# Replacements in a nanobody against a GIY-YIG domain-containing protein

The target is a bacterial GIY-YIG domain-containing protein: MKYFVYVLKSLKNNDIYVGSTEDLENRIQLHNSGRVKSTKAYKLWRFLEAMEFSTRSEAVRHEKFLKTGQQKEILKKKYMAS

The starting nanobody, numbered sequentially along its chain: DVQLVESGGGLVQPGGSLRLSCAASGRTSSNYYLGWFRQAPGKEREFIGAIRWSGTSAYYALSEKGRFTISRDNSKNTLYLQMNSLRPEDTAVYYCAALKRISVLPSAVAYWGQGTLVTVSS

Computed backbone of the complex, before any changes:
């Protein structure tokens, strides 16, 4: 079983979203169909990157790490021209 | 090390189709993803999509949805890009890539092919 931590960028306001999932393609489709409350207002979302983990706890830890203010700023700079 | 060799590029009319191939070789781990990028004249390399080395499900950049299909032939270690309904804007050098994670950034690519030129012109 594989767990993904993924990073999206809003095409509407350039905000960065970080999440985790067991099914990367399906989850990204849910964001862009407006079925995820936290991201619905700023769809569409462009996929930027994902990292794969073998355990849920590792994925959740990495997700929490990327959601810190410092890491979100690094991601915004990393993907500014994307 | 992974070696990647693209083929199948050429001149094609607008509305036409083309299938690109990428022969992968080497003794590296099956943890890589294989994918396609392209670079149009004067532009940066753009992510098209990727598939897991041992998988059958591909992920695509949103802008390429519906016209391009990525597939693998596991028995031949070959990655394909099927391109349909080609337009002049699709003119680019197409690169095969090996990645440790799925990323739109060219700097995240571990291994590049040499590229194959696709020209879409009437």
């Amino acid at each position: 079983m594989k767990y993904f931590v993924y990073v999206l960028k809003s095409l509407k306001n350039n905000d960065i979203y970080v999440g985790s999932t067991e099914d990367l393609e399906n989850r990204i489709q849910l964001h862009n169909s407006g079925r995820v409350k936290s991201t619905k207002a700023y769809k569409l979302w462009r996929f930027l990157e994902a990292m794969e983990f073998s355990t849920r706890s590792e994925a959740v830890r990495h997700e929490k790490f990327l959601k810190t203010g410092q890491q979100k700023e690094i991601l915004k700079k990393k993907y500014m021209a994307s | 090390d992974v070696q990647l060799v693209e083929s199948g590029g050429g001149l094609v009319q607008p509305g036409g189709s083309l299938r690109l191939s990428c022969a992968a070789s080497g003794r590296t781990s099956s943890n890589y993803y294989l994918g396609w990028f392209r670079q149009a004249p004067g532009k940066e390399r753009e992510f098209i999509g990727a598939i897991r080395w041992s998988g059958t499900s591909a992920y695509y950049a949103l802008s390429e949805k519906g016209r391009f299909t990525i597939s693998r032939d596991n028995s031949k270690n070959t990655l394909y890009l099927q391109m349909n309904s080609l337009r002049p804007e699709d003119t680019a050098v197409y690169y095969c890539a090996a990645l440790k994670r799925i990323s739109v950034l060219p700097s995240a690519v571990a291994y590049w092919g040499q590229g194959t030129l696709v020209t879409v012109s009437s």

Every structure here, and the effect of every replacement, is computed rather than measured.

## Trial 1: V104→L

The nanobody's V104, in CDR3, rests against target F47, L48 and Y79, and its backbone hydrogen-bonds to that of L48. The predicted effect of leucine is to reduce binding, so valine stays.

The variant has no reliable pose from which to read contacts. Leucine is also hydrophobic, so shape is the likely problem: it branches farther from the backbone than valine, whose β-branching suits pairing with a target strand.

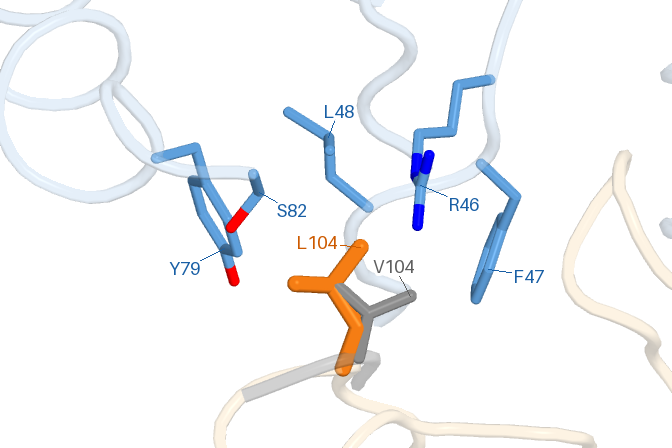
V104→L, with the old side chain in gray, the new one in orange and target residues, including F47, L48 and Y79, in blue. In every panel, a dashed line is a polar contact in that particular model; the discussion ignores those that don't recur across predictions.

## Trial 2: Y33→F/I102→R

Y33 in CDR1 hydrogen-bonds to target E52, while I102 in CDR3 touches target F47 and pairs with the backbone of A50. Predicted binding with this pair worsens sharply, and both are dropped.

No dependable pose emerges. Phenylalanine lacks the hydrogen-bonding hydroxyl, and arginine brings charge to a hydrophobic contact. Either could be responsible.

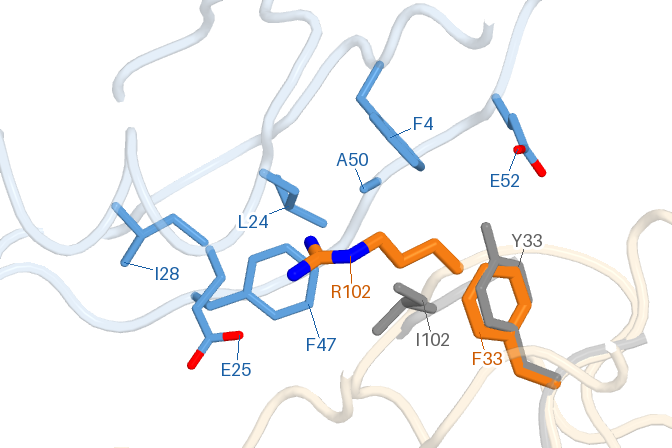
Y33→F/I102→R laid onto the earlier pose, near target F47, A50 and E52.

## Trial 3: K100→R/V104→I

In CDR3, K100 has no lasting target contact, whereas V104 meets target F47, L48 and Y79. The variant shows better predicted binding and becomes the best design so far.

R100 also finds no steady partner, and I104 keeps valine's contacts. Isoleucine adds a carbon while remaining β-branched, which may fill the site better, though this trial cannot separate the two replacements.

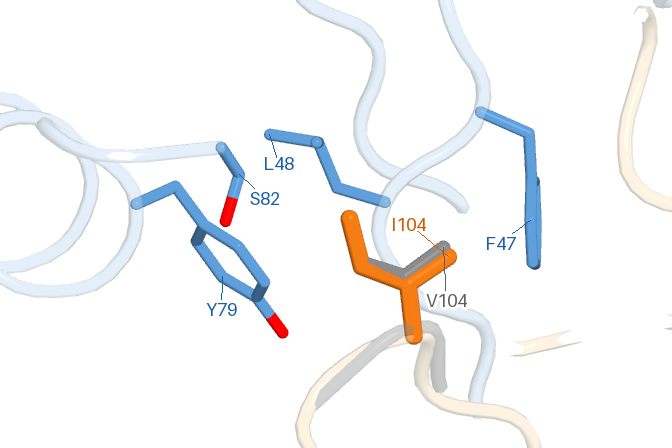
V104→I beside target F47, L48 and Y79.

## Trial 4: I102→H/I104→V

Both nanobody isoleucines touch target F47, and their backbones bond to target A50 and L48, respectively. Following these replacements, predicted binding is greatly reduced, and neither is kept.

The variant's placement is uncertain. Since the starting design accommodates V104, suspicion falls mainly on histidine, a polar ring replacing a hydrophobic side chain.

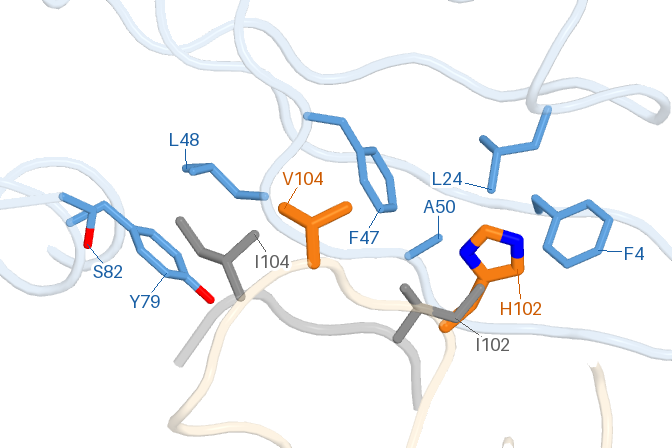
I102→H/I104→V near target F47, L48 and A50.

## Trial 5: S103→W/I104→N

S103 in CDR3 hydrogen-bonds to target Y79, which the neighboring I104 also touches. With these two replacements, modelled binding gets much worse, so both are discarded.

Without a trustworthy pose, the reasons are conjecture. Tryptophan may be too large for serine's place, and asparagine offers a polar amide to a hydrophobic patch.

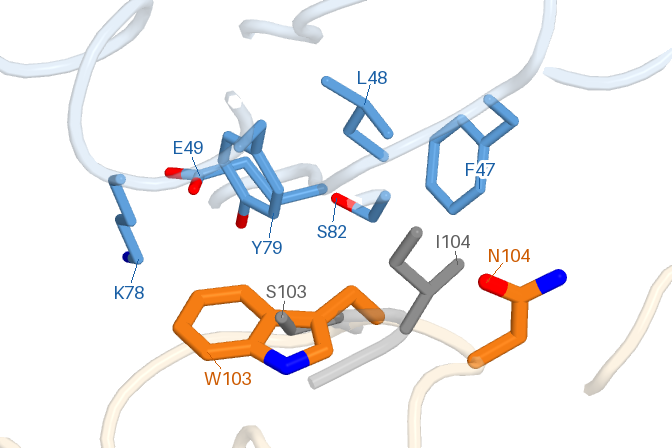
S103→W/I104→N near target F47, L48 and Y79.

## Trial 6: I102→V/I104→E

The nanobody's I102 and I104 lie along the target strand that carries F47. Relative to the best design so far, this variant is predicted to weaken binding greatly and is set aside.

No convincing complex results. Valine is a modest trim, whereas burying glutamate's charge should be costly, making E104 the likelier but unproven cause.

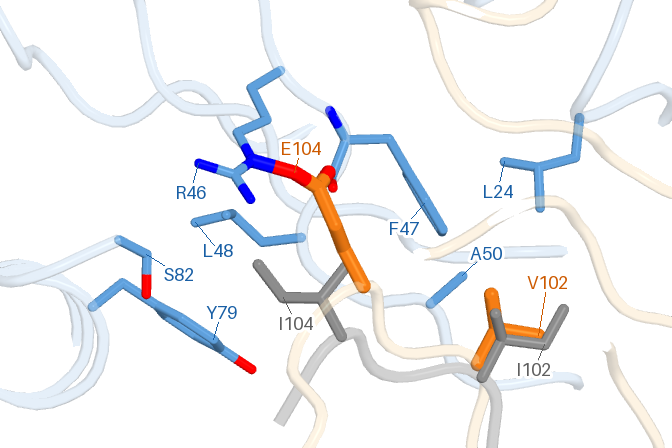
I102→V/I104→E near target F47, A50 and Y79.

## Trial 7: S103→T

The nanobody's S103, hydrogen-bonded to target Y79, now changes alone. Predicted binding with threonine improves, and T103 is carried forward.

The same hydrogen bond remains, so the contacts do not explain the gain. Threonine keeps a hydroxyl and adds β-branching, which may steady the extended backbone of this stretch.

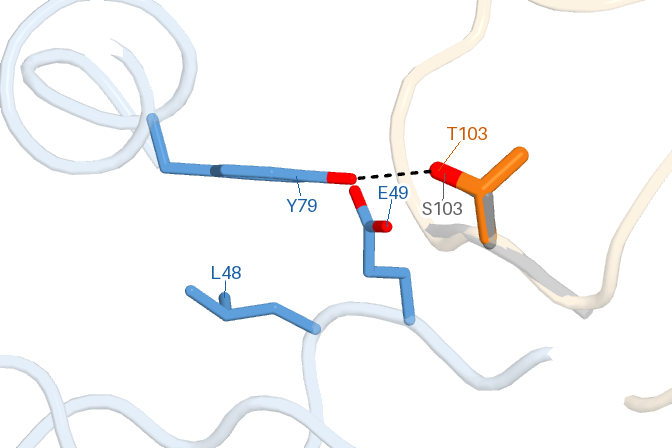
S103→T beside target L48, E49 and Y79.

## Trial 8: Y59→V/T103→F/I104→Y

In the best design so far, Y59 in CDR2 touches target L24, T103 bonds to target Y79, and I104 sits against target F47, L48 and Y79. The variant shows far poorer predicted binding and is dropped.

Its pose is unresolved. Two new aromatic rings may crowd CDR3, position 103 loses its hydroxyl, and V59 may fall short of the target.

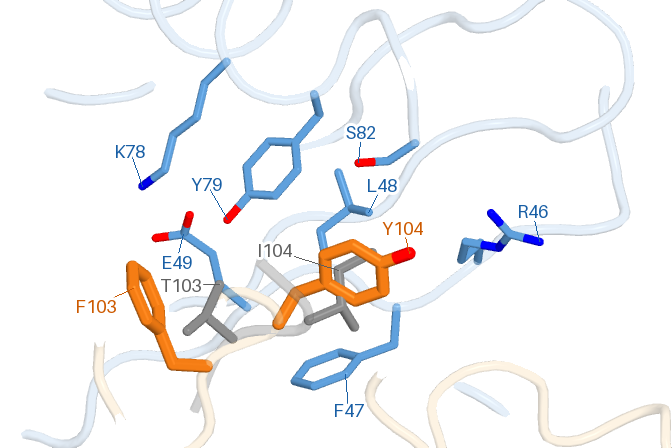
T103→F/I104→Y near target F47, L48 and Y79.

## Trial 9: I104→V

The nanobody's I104, against target F47, L48 and Y79, returns to valine. Following this replacement, predicted binding is reduced, so isoleucine stays.

Valine keeps the same partners and the backbone bond to target L48. This comparison isolates isoleucine's advantage, which plausibly comes from its extra carbon making a snugger fit.

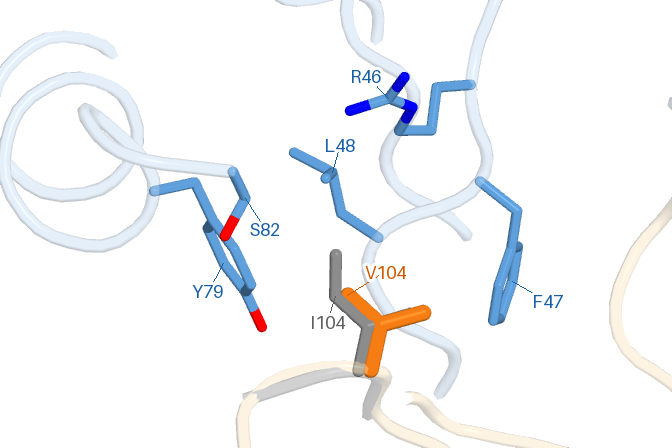
I104→V beside target F47, L48 and Y79.

## Trial 10: Y33→N/R101→W/I104→F

Y33 now bonds to both the backbone and side chain of target E52. R101 in CDR3 forms a salt bridge with target E49, touches M51 and lies near K78, while the nanobody's I104 covers the hydrophobic patch. With all three replaced, computed binding gets much worse, and none is kept.

The variant cannot be placed reliably. Asparagine may be too short to reach target E52, tryptophan forfeits the salt bridge, and phenylalanine may overfill the patch.

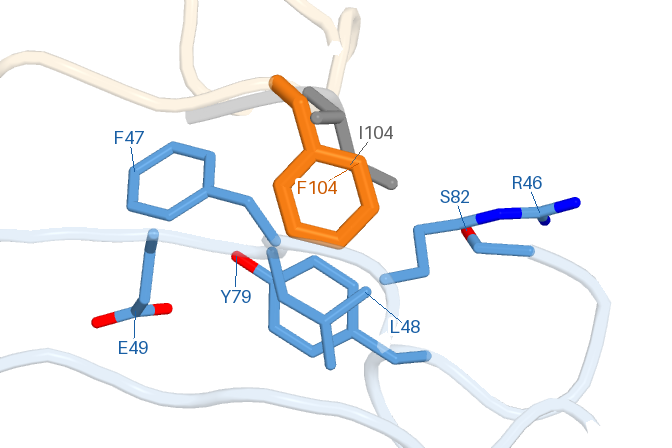
I104→F laid onto the earlier pose, near target F47, L48 and Y79.

## Trial 11: Y33→F/T103→L/I104→Q

The nanobody's Y33 and T103 hydrogen-bond to target E52 and Y79, and its I104 leans on target F47, L48 and Y79. The expected effect is a large loss of binding, so the variant is discarded.

No pose is dependable. Removing two bonding hydroxyls and making a hydrophobic position polar could all contribute.

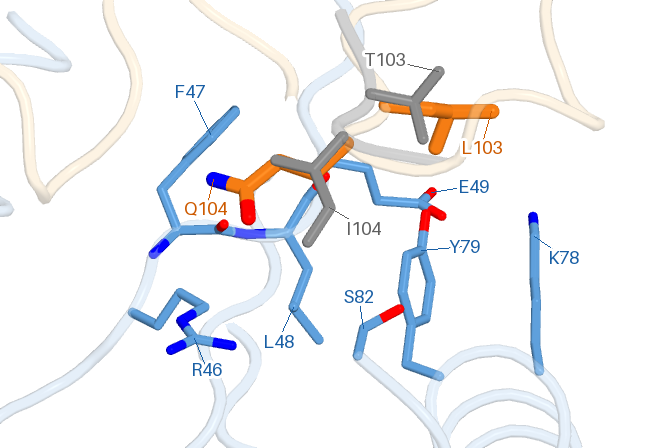
T103→L/I104→Q laid onto the earlier pose, near target F47, L48 and Y79.

## Trial 12: L105→W

L105 in CDR3 lies against K78 and Y79 on a target helix. Predicted binding with tryptophan worsens greatly, and leucine stays.

The loss belongs to this one replacement, although no reliable pose shows why. The rigid indole ring is probably too bulky for the space beside the helix.

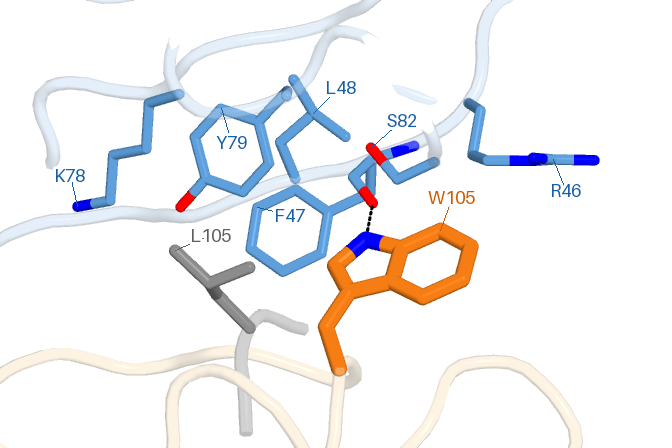
L105→W near target K78 and Y79.

## Trial 13: R101→Y

The nanobody's R101 pairs with negatively charged target E49 and touches M51, but also sits near positively charged K78. The tyrosine variant shows better predicted binding and becomes the best design so far.

Y101 rests against target E49 and M51 and hydrogen-bonds to K78. Trading charge repulsion for a hydrogen bond, with a ring to provide packing, apparently outweighs the lost salt bridge.

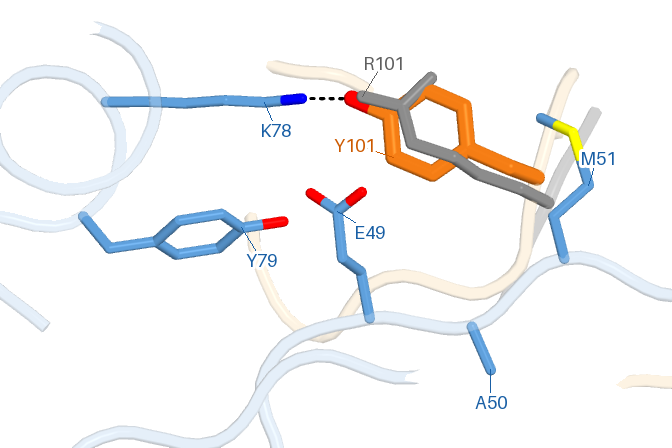
R101→Y beside target E49, M51 and K78.

## Trial 14: L34→M/S57→T/Y101→G

L34 in CDR1 and S57 in CDR2 have no regular target partners, whereas Y101 engages target E49, M51 and K78. Following these replacements, modelled binding is sharply reduced, and all are dropped.

M34 and T57 remain unengaged, and G101 only grazes target A50. Losing the tyrosine side chain is the likeliest cause, perhaps compounded by glycine's flexibility.

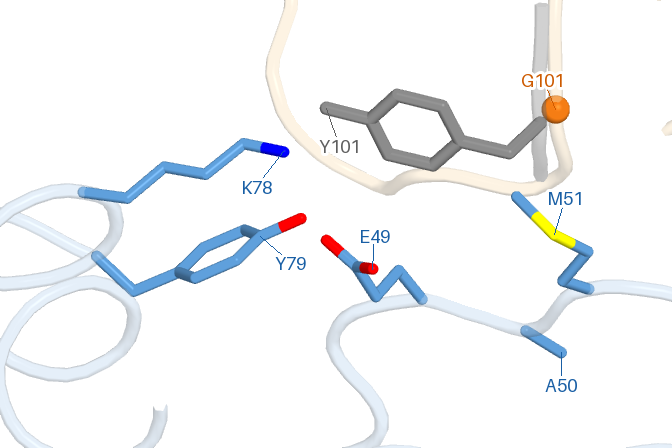
Y101→G near target E49, A50, M51 and K78.

## Trial 15: Y101→R/I104→V/A110→D

In CDR3, Y101 meets target E49, M51 and K78, I104 meets target F47, L48 and Y79, and A110 has no stable contact. For this combination, predicted binding gets much worse, so it is set aside.

R101 regains the salt bridge to target E49 along with the like charge near K78. V104 misses target Y79, and D110 engages nothing steadily. Two earlier gains are undone, probably explaining much of the loss, though aspartate's share is unknown.

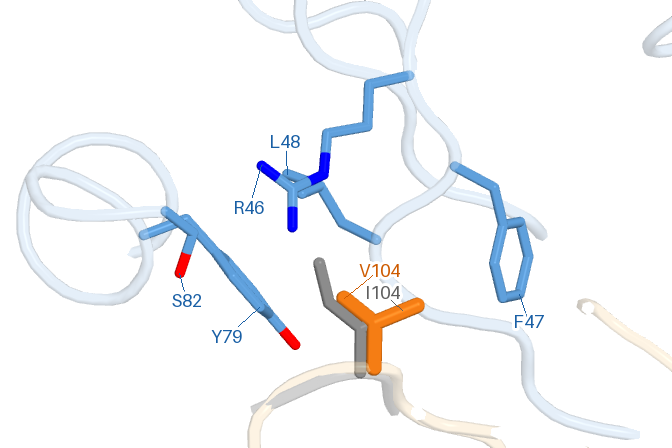
I104→V near target F47, L48 and Y79.

## Trial 16: R100→S

R100 borders the contacting stretch of CDR3 without a steady partner of its own. Serine does essentially nothing to predicted binding, and R100 is retained.

S100 makes no lasting contact either, suggesting that length and charge matter little here.

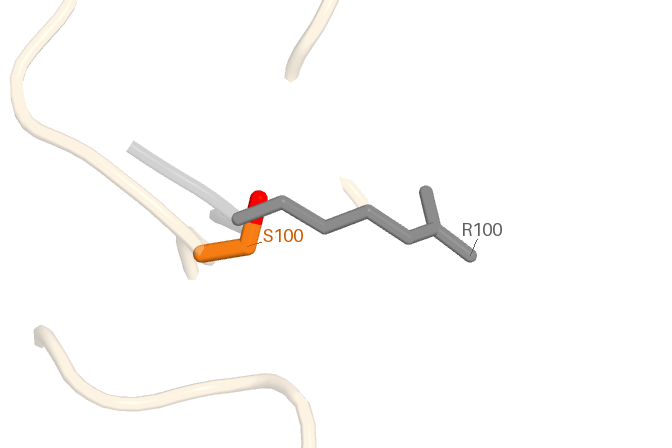
R100→S, with no target residue close enough to be drawn.

## Trial 17: S57→T/A58→P/L99→M

S57 and A58 in CDR2 and L99 in CDR3 all lack consistent target contacts. Predicted binding with the three replacements improves, and all are carried forward.

The new residues lack such contacts too, but the nanobody's framework residue L62 now touches target I28. The effect seems indirect, perhaps through proline restraining CDR2, although no single replacement can be credited.

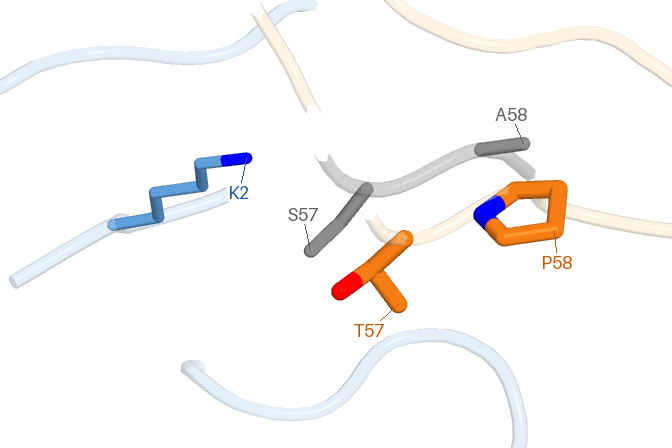
S57→T/A58→P with target K2.

## Trial 18: T103→S/I104→V

T103 bonds to target Y79, and I104 now touches target F47 and L48. The variant shows poorer predicted binding and is not kept.

S103 preserves the hydrogen bond, and V104 keeps isoleucine's contacts and also reaches target Y79. Elsewhere, however, the nanobody's L62 and I102 lose their packing against target I28 and A50, respectively. The smaller side chains may let the nanobody settle differently.

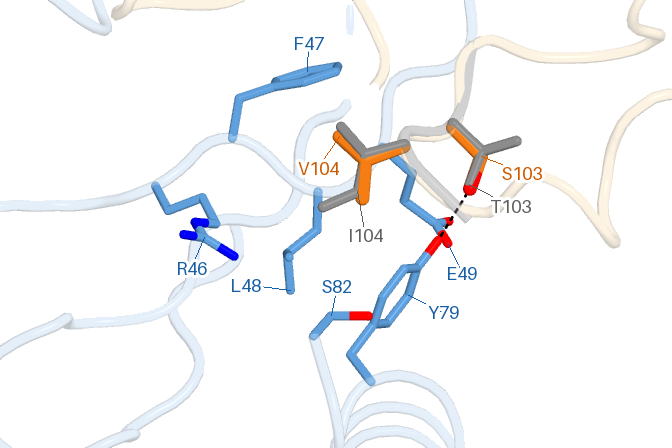
T103→S/I104→V beside target F47, L48 and Y79.

## What this target wants from a binder

The best design overall comes from trial 17 and carries S57→T/A58→P/L99→M/K100→R/R101→Y/S103→T/V104→I. It is predicted to bind far better than the start, with a confidently modelled interface.

Its sequence: DVQLVESGGGLVQPGGSLRLSCAASGRTSSNYYLGWFRQAPGKEREFIGAIRWSGTTPYYALSEKGRFTISRDNSKNTLYLQMNSLRPEDTAVYYCAAMRYITILPSAVAYWGQGTLVTVSS

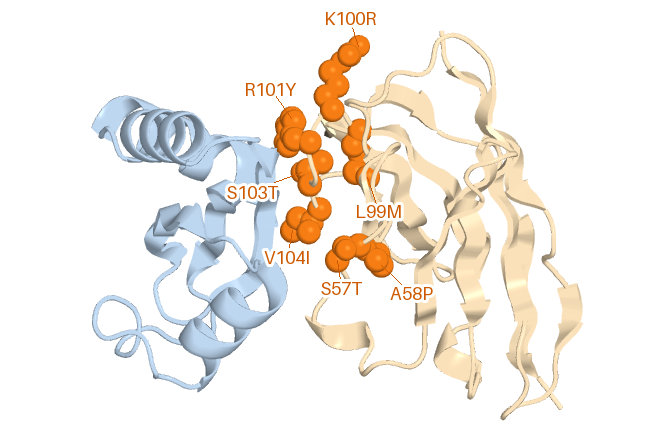
The final complex, with the target in pale blue, the nanobody in pale orange and side chains that differ from the start as orange spheres.

The predictions favor a CDR3 that runs along the target strand, with nanobody positions 102 and 104 bonding to the backbones of target A50 and L48. Isoleucine is favored at both, though 102 is never varied alone. Between them, threonine offers a small, β-branched side chain with a hydroxyl for target Y79. On either side, tyrosine at 101 suits the mixed charges of target E49 and K78, and leucine at 105 fits against the helix.

Outside CDR3, the nanobody's Y33 and R52 hold target E52 through a hydrogen bond and a salt bridge. Its Y59 covers target L24, I28 and F47, with its L62 also against I28. These roles rest mainly on the modelled contacts.

The predictions disfavor leucine or valine at 104, tryptophan at 105 and arginine at 101. On the weaker evidence of combined replacements, they also argue against polar, charged or aromatic residues at 104, histidine or arginine at 102, bulky residues at 103, glycine at 101 and loss of the tyrosine at 33.